Researcher: The target is a DUF7079 domain-containing protein from Granulicella, possibly just one domain of it: MSVHESEPTASHSLNDAPTAAEYAARLPIWTALAQLFRDNAMHGADYDQLAAQLRGAGQTAESARHVLVHEVAPVFYEALTVKGGDGSGWPAETVDAMMREFFQKSESRRKWLRVQAGRMSRRVMLGGWEQVEQRLLAGG

The starting nanobody, numbered sequentially rather than by an antibody scheme, is: QVQLQESGGGLVQAGGSLRLSCAASGNPPDFYLMGWYRQAPGKEREFVAAIFDDGDAVYADSVKGRFTISRDNAKNTVYLQMNSLKPEDTAVYYCASILSDYWGQGTQVTVSS

In silico complex, binder last:
Amino acid sequence: MSVHESEPTASHSLNDAPTAAEYAARLPIWTALAQLFRDNAMHGADYDQLAAQLRGAGQTAESARHVLVHEVAPVFYEALTVKGGDGSGWPAETVDAMMREFFQKSESRRKWLRVQAGRMSRRVMLGGWEQVEQRLLAGG
Amino acid sequence: QVQLQESGGGLVQAGGSLRLSCAASGNPPDFYLMGWYRQAPGKEREFVAAIFDDGDAVYADSVKGRFTISRDNAKNTVYLQMNSLKPEDTAVYYCASILSDYWGQGTQVTVSS
Repeated sequence: MSVHESEPTASHSLNDAPTAAEYAARLPIWTALAQLFRDNAMHGADYDQLAAQLRGAGQTAESARHVLVHEVAPVFYEALTVKGGDGSGWPAETVDAMMREFFQKSESRRKWLRVQAGRMSRRVMLGGWEQVEQRLLAGG
Repeated sequence: QVQLQESGGGLVQAGGSLRLSCAASGNPPDFYLMGWYRQAPGKEREFVAAIFDDGDAVYADSVKGRFTISRDNAKNTVYLQMNSLKPEDTAVYYCASILSDYWGQGTQVTVSS
């Protein structure tokens, strides 16, 4: 897999791949939120840890929900249809590659995937995410 | 109990306009992503448009440029402005809370040639 987003002198236009700095800032947030899409059951301690990771990355319940719905779910909702996934989740390098692919899609395609993900991710949004949200709203 | 109530349907000539409204009542679990679907006789329900709580919107290709979805968060109401209507837009239009899978009763839109 090749990565071609870092053209050093090109002006940054709409729908271009994010800069390296933008990815670095979002990658821990994306990696944490992607855990909600794993096949393995999560428990209270897992949600505590996830909320702490998000808070440590400067997220509120509202900002993390935005990133989940607009950016993470459109990429990871298909994982909810795969049986027999492992418990290791996605390492940060894999998340980075998947997110770069997503941001290279057209704006129309990304918006459509967000709607599809909303429909297909109800288990995550009404279950796992609510657990994390409660912890973020409570201040931890 | 969540209720979604559509209004604004009716009979209109081709080229005309209609504005549909969807008022939400009750204690809904999530109005984050609201949308409109439609179902013509003998066909499956199809996606028309959706809008997120921040106003970002998505449209089916068949309605892009003619329909505009909008929302008023203070009133928990979603709108569908339908312009340049065609006979093939004839259908029952349903409002939905997409994440929580709640649906309205539907409102009939009939576009005569």

How does it sit on the target?

Modeller: It has no reliably predicted position. All structures and binding outcomes here are computational estimates, not measurements.

Researcher: What does L33F+D53Y+D101W do to the binder?

Modeller: It is predicted to bind worse, so the parent sequence stays. Each CDR gains an aromatic side chain, but neither design docks convincingly, so contacts offer no explanation.

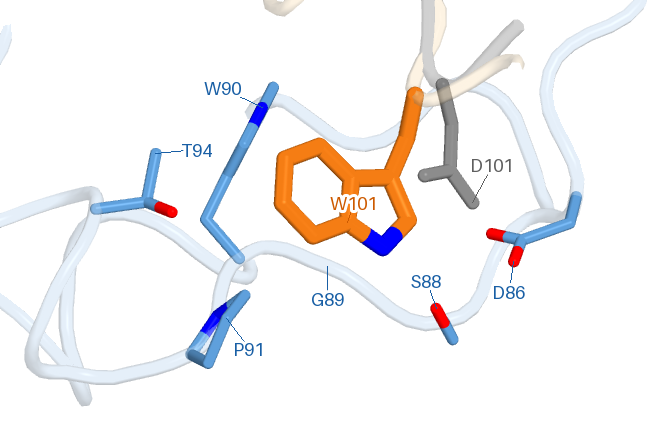
D101W near target W90 and P91, parent overlaid on the candidate's pose, with the old side chain gray, the new orange and target residues blue. Only one of the repeated predictions is pictured each time, with dashes for its possible hydrogen bonds; only those that persist from model to model count as bonds in the text.

Researcher: And Y32D+V58F+D101G?

Modeller: This candidate is predicted to bind better and becomes the parent sequence. A defined pose emerges: D32 in CDR1 hydrogen-bonds to target H70, F58 in CDR2 lies against target K111, W112 and V115, and G101 in CDR3 grazes target R122 and L126. No single substitution can take the credit.

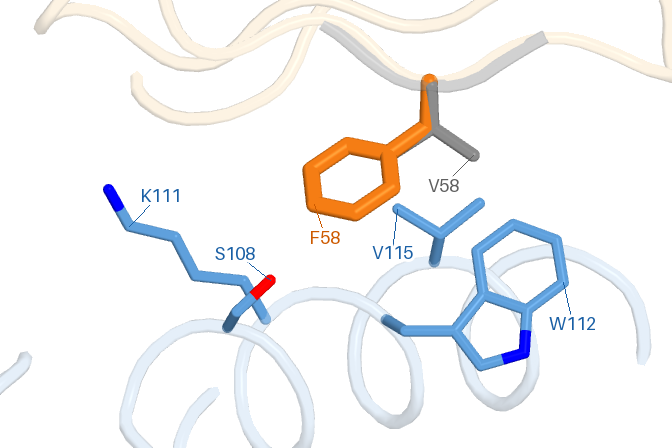
V58F beside target K111, W112 and V115, parent overlaid on the candidate's pose.

Researcher: What about S100Y?

Modeller: It is predicted to stabilize the complex greatly and is carried forward. In CDR3, serine only brushes target M125, whereas tyrosine rests against target R65 and V69. The ring probably covers nonpolar surface that serine cannot reach.

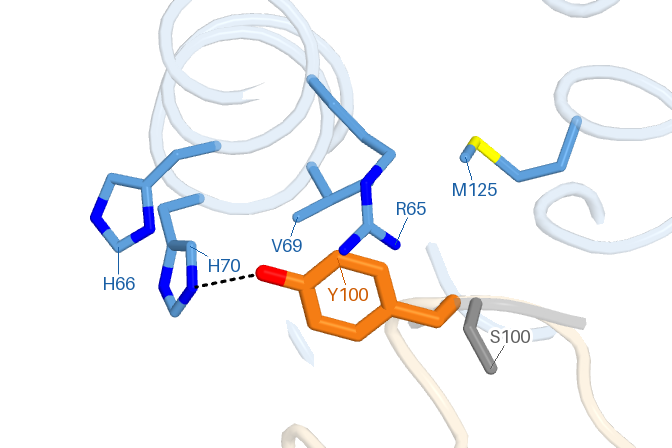
S100Y among target R65, V69 and M125.

Researcher: What if that position takes lysine, Y100K?

Modeller: Predicted binding is much worse, so tyrosine stays. Its packing against target R65 and V69 gives way to an uncertain pose. Lysine lacks the ring and may be repelled by R65.

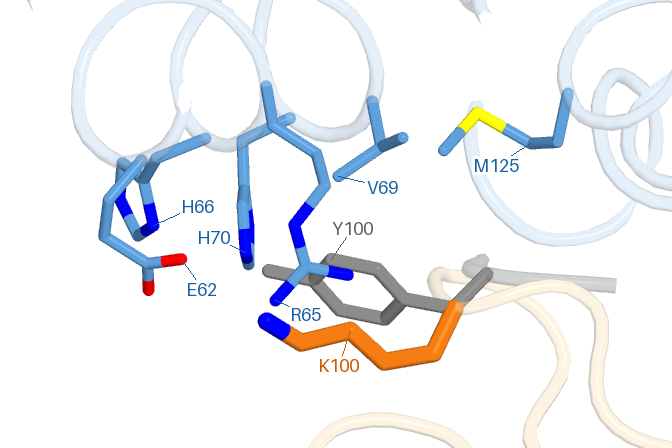
Y100K near target R65 and V69, overlaid on the parent's pose.

Researcher: How does D32E+D56G+Y100N fare?

Modeller: It is predicted to destabilize the complex severely, with no dependable placement. Binder D32 now only skims target H70, but D56 in CDR2 forms a salt bridge with target K111. Losing that charge and the Y100 ring could both matter.

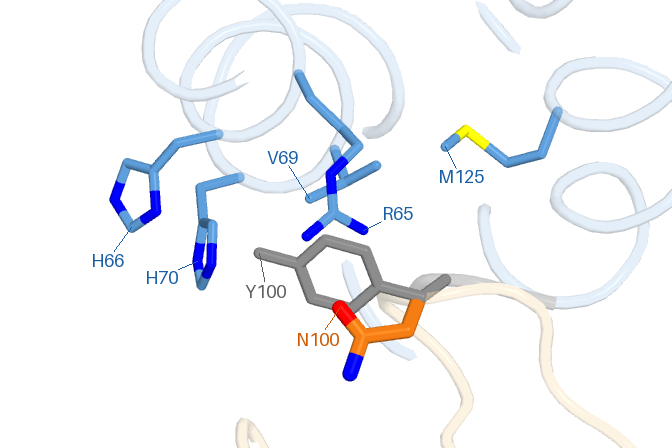
Y100N near target R65 and V69, overlaid on the parent's pose.

Researcher: And L33E alone?

Modeller: The candidate is predicted to bind worse. Leucine in CDR1 nestles against target R114 and V115, while glutamate hardly reaches V115, suggesting nonpolar packing matters more here than charge. The pose also shifts: binder Y37, F47 and L99 gain contacts, but F58 leaves target V115, L99 leaves target H70, and I98 loses its backbone hydrogen bond to target S121.

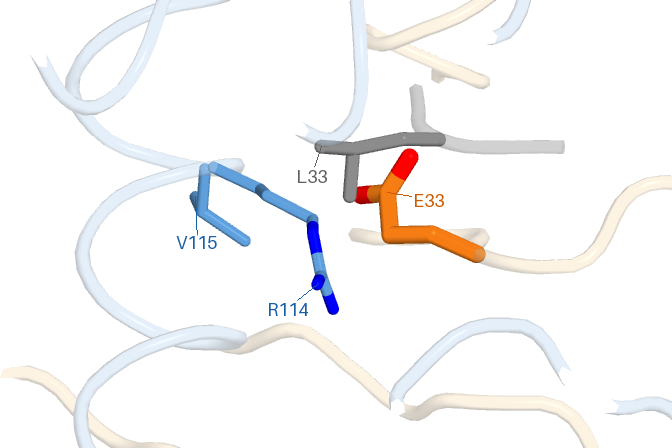
L33E beside target R114 and V115.

Researcher: What happens with D32M+L99F+Y100K?

Modeller: Much worse binding is predicted, and the pose is unresolved. In the parent sequence, CDR3's L99 fits against target V69, H70 and R114. Phenylalanine might crowd them, but Y100K is damaging enough alone to account for the result.

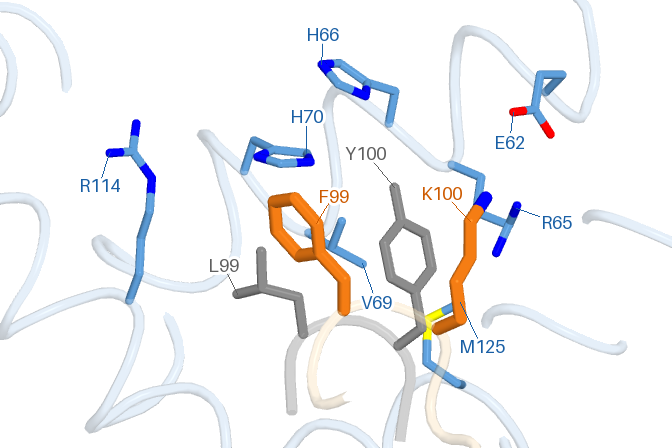
L99F+Y100K near target R65, V69, H70 and R114, overlaid on the parent's pose.

Researcher: And G101K?

Modeller: That is predicted to destabilize the complex strongly, leaving its arrangement unclear. Binder G101 makes a backbone hydrogen bond to target R122. Lysine may restrict the loop's shape or bring positive charge too near that arginine.

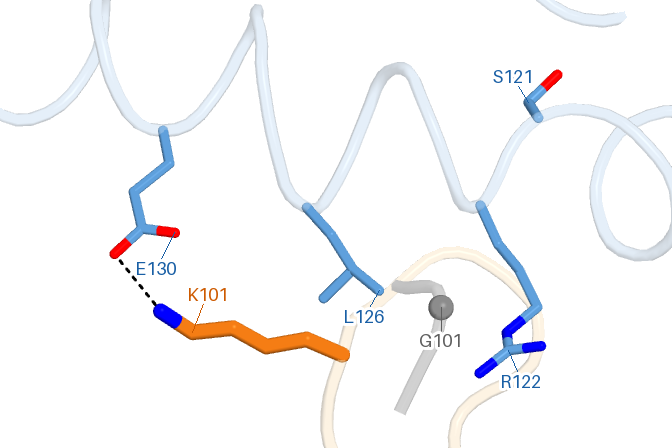
G101K near target S121, R122 and L126.

Researcher: How about L33M+D54Y+G101L?

Modeller: It is predicted to bind far worse and cannot be placed reliably. It removes the salt bridge from CDR2's D54 to target K111, alters the leucine against target R114 and V115, and adds bulk near target R122. Any of these could contribute.

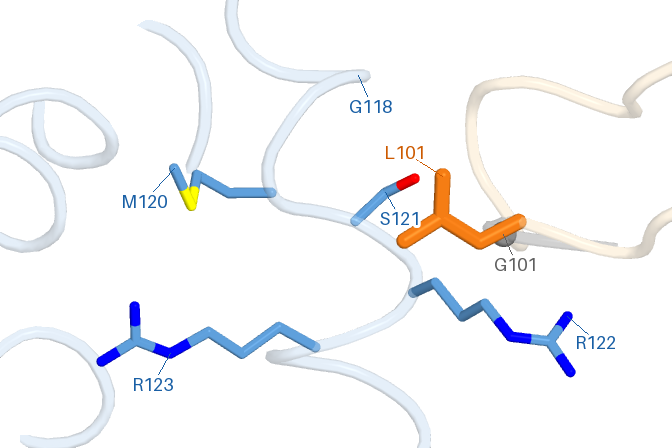
G101L near target S121 and R122, overlaid on the parent's pose.

Researcher: What does D54E+L99Y+G101F give?

Modeller: A large predicted destabilization, without a settled pose. Glutamate keeps the charge that pairs with target K111 but lengthens its reach. The new CDR3 rings may not fit where leucine meets target V69 and H70 and glycine meets target R122.

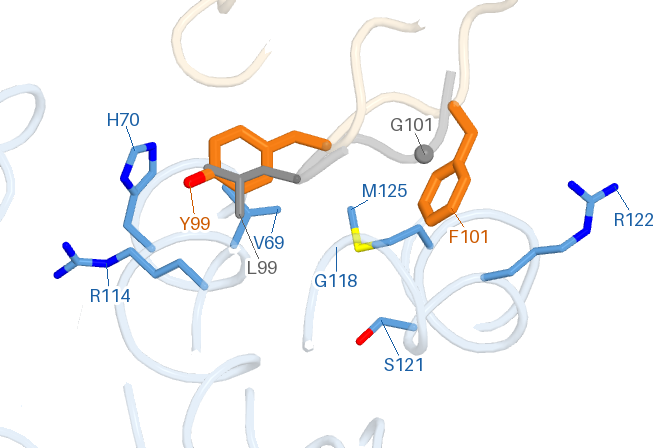
L99Y+G101F among target V69, H70, R114 and R122.

Researcher: And F52A+D54Y+L99V?

Modeller: This candidate is predicted to bind much worse, its position uncertain. F52 in CDR2 normally covers target K111, R114 and V115. Shrinking both it and binder L99 probably leaves gaps, and the D54 salt bridge goes too.

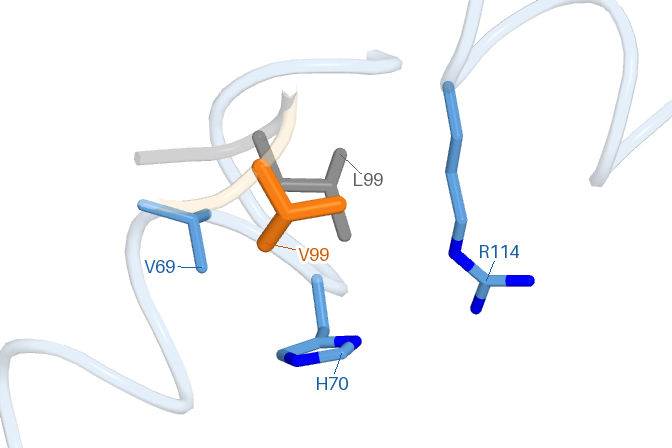
L99V near target V69, H70 and R114, overlaid on the parent's pose.

Researcher: What about A50R+F52V+Y100K?

Modeller: The complex is predicted to be far less stable, with no clear docking. A bulky cation replaces CDR2's small A50 against target V115, and the F52 ring disappears. With Y100K also present, their own costs are unknown.

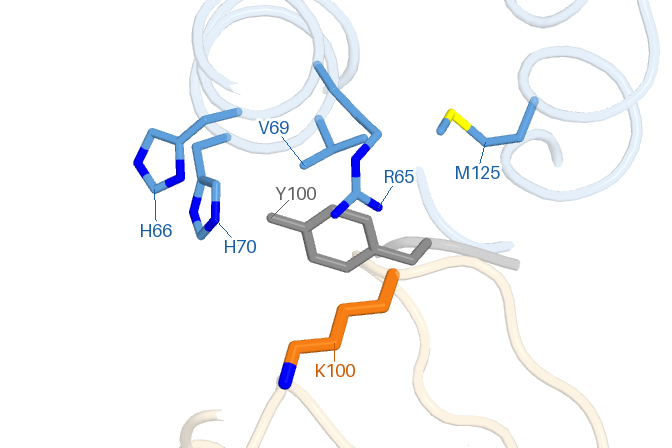
Y100K near target R65, H66 and V69, overlaid on the parent's pose.

Researcher: How does F52Y+I98Q+L99M compare?

Modeller: It is predicted to bind far worse. In a shifted pose, binder Y52 hydrogen-bonds to the backbone of target K111 and F47 reaches target R119, but neither Y52 nor M99 retains packing against target R114. Q98 in CDR3 trades the backbone hydrogen bond to target S121 for glancing contacts. Binder Y100 also loses target V69, and G101 its bond to target R122. The losses apparently outweigh the gains.

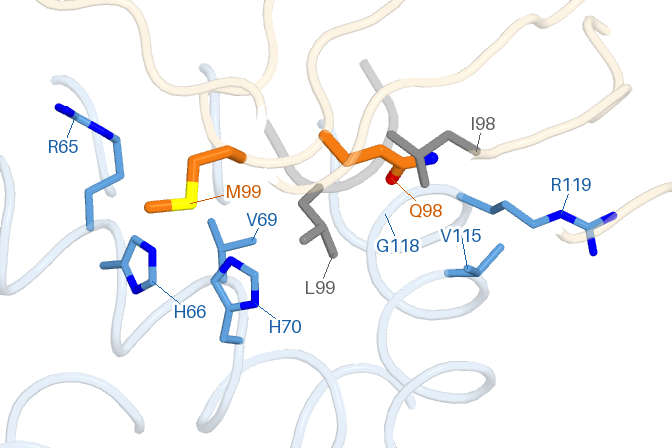
I98Q+L99M among target V69, H70, V115 and G118.

Researcher: And P29D+D30E+F58I?

Modeller: Strong destabilization is predicted, with no trustworthy pose. P29 and D30 in CDR1 make no lasting target contact, so losing the F58 ring against target W112 is a plausible cause, although replacing proline could also loosen the loop.

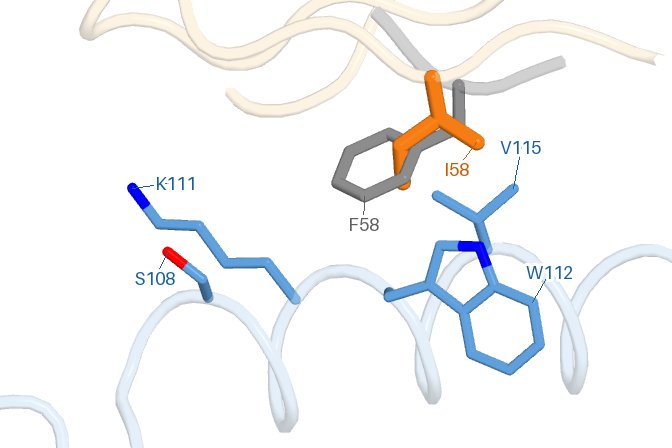
F58I beside target K111, W112 and V115.

Researcher: What does D54Q do by itself?

Modeller: It is predicted to bind much worse, and the placement becomes doubtful. Binder D54 sits near the like-charged target E107 while bridging to target K111. Neutral glutamine removes both effects, suggesting that the attraction matters more.

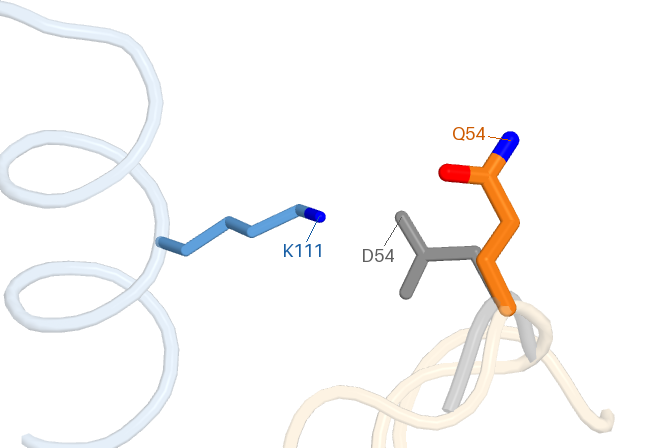
D54Q beside target K111, overlaid on the parent's pose.

Researcher: And L33Y+F58Y+Y100H?

Modeller: Together they are predicted to destabilize the complex greatly, leaving no firm pose. All three alter side chains that pack against the target, around V115 or V69. Larger or more polar rings may fit poorly, but their effects cannot be separated.

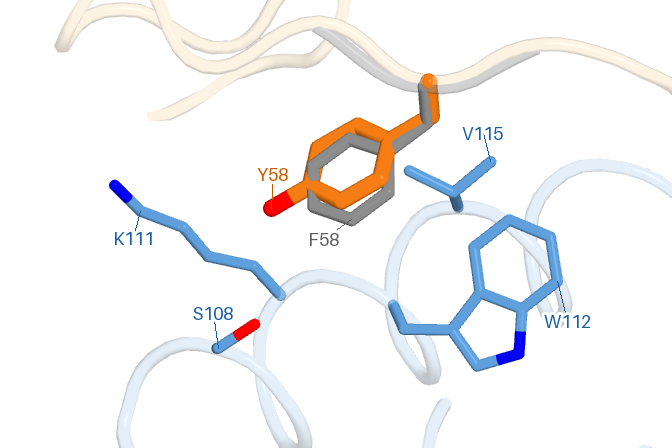
F58Y near target K111, W112 and V115, overlaid on the parent's pose.

Researcher: What about F58G+Y100F+G101L?

Modeller: Predicted binding is far worse, and the geometry is undetermined. The ring against target W112 vanishes and leucine replaces the glycine by target R122. Phenylalanine could preserve packing against target R65 and V69, so whether the Y100 hydroxyl matters remains open.

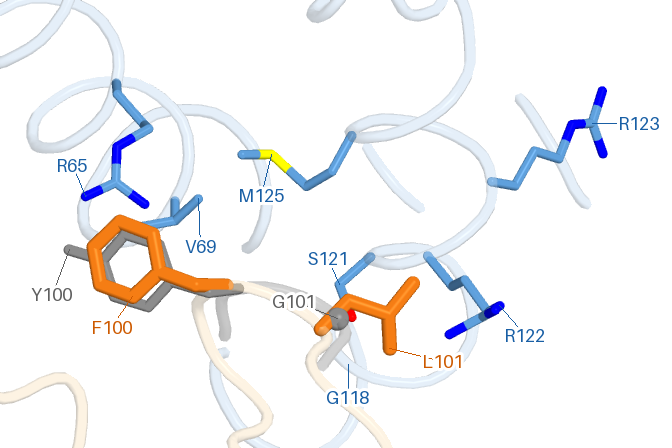
Y100F+G101L near target R65, V69 and R122, overlaid on the parent's pose.

Researcher: And L33R+F58R+Y100I?

Modeller: It is predicted to bind much worse, in a different pose. Binder R33 forms a salt bridge with target E78, R58 meets target A97 and R100 and hydrogen-bonds to Q104, and I100 touches target V82. The arginines probably suit the former site poorly, given target K111 and R114.

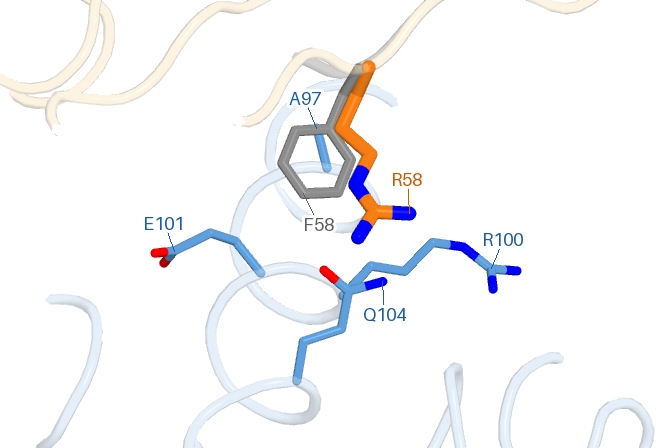
F58R near target A97, R100 and Q104, parent overlaid on the candidate's pose.

Researcher: Which design is best overall?

Modeller: Y32D+V58F+S100Y+D101G, which has a confidently modelled interface and is predicted to bind far better than the start: QVQLQESGGGLVQAGGSLRLSCAASGNPPDFDLMGWYRQAPGKEREFVAAIFDDGDAFYADSVKGRFTISRDNAKNTVYLQMNSLKPEDTAVYYCASILYGYWGQGTQVTVSS

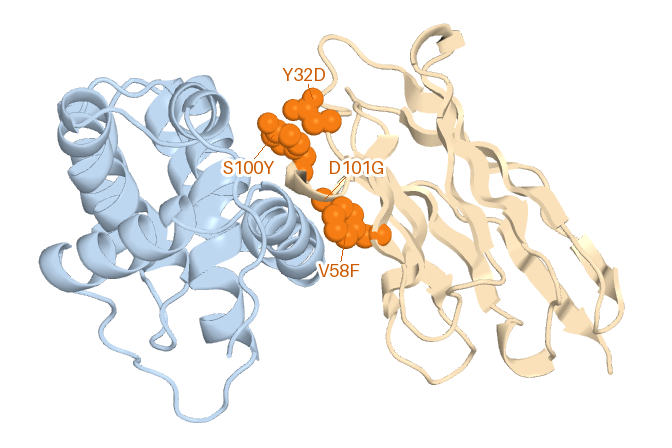
The whole final complex, target pale blue and binder pale orange, with side chains that differ from the start as orange spheres.

Researcher: What does this target want from a binder?

Modeller: The predictions favor nonpolar packing on a helical, positively charged surface, with acids at specific points. Binder L33, F47, A50, F52 and F58 surround target V115, while L99 and an aromatic Y100 cover target V69. Acidic D54 and D56 pair with target K111. Hydrogen bonds involving backbone atoms link binder Y37, I98 and G101 to target G118, S121 and R122, respectively.

Single substitutions give the clearest support for leucine at binder position 33, aspartate at 54, tyrosine at 100 and glycine at 101. The predictions disfavor lysine at 100 or 101, glutamate at 33 and neutralizing 54. They also lean against removing the rings at 52 and 58 or resizing L99, though that evidence comes only from combined substitutions.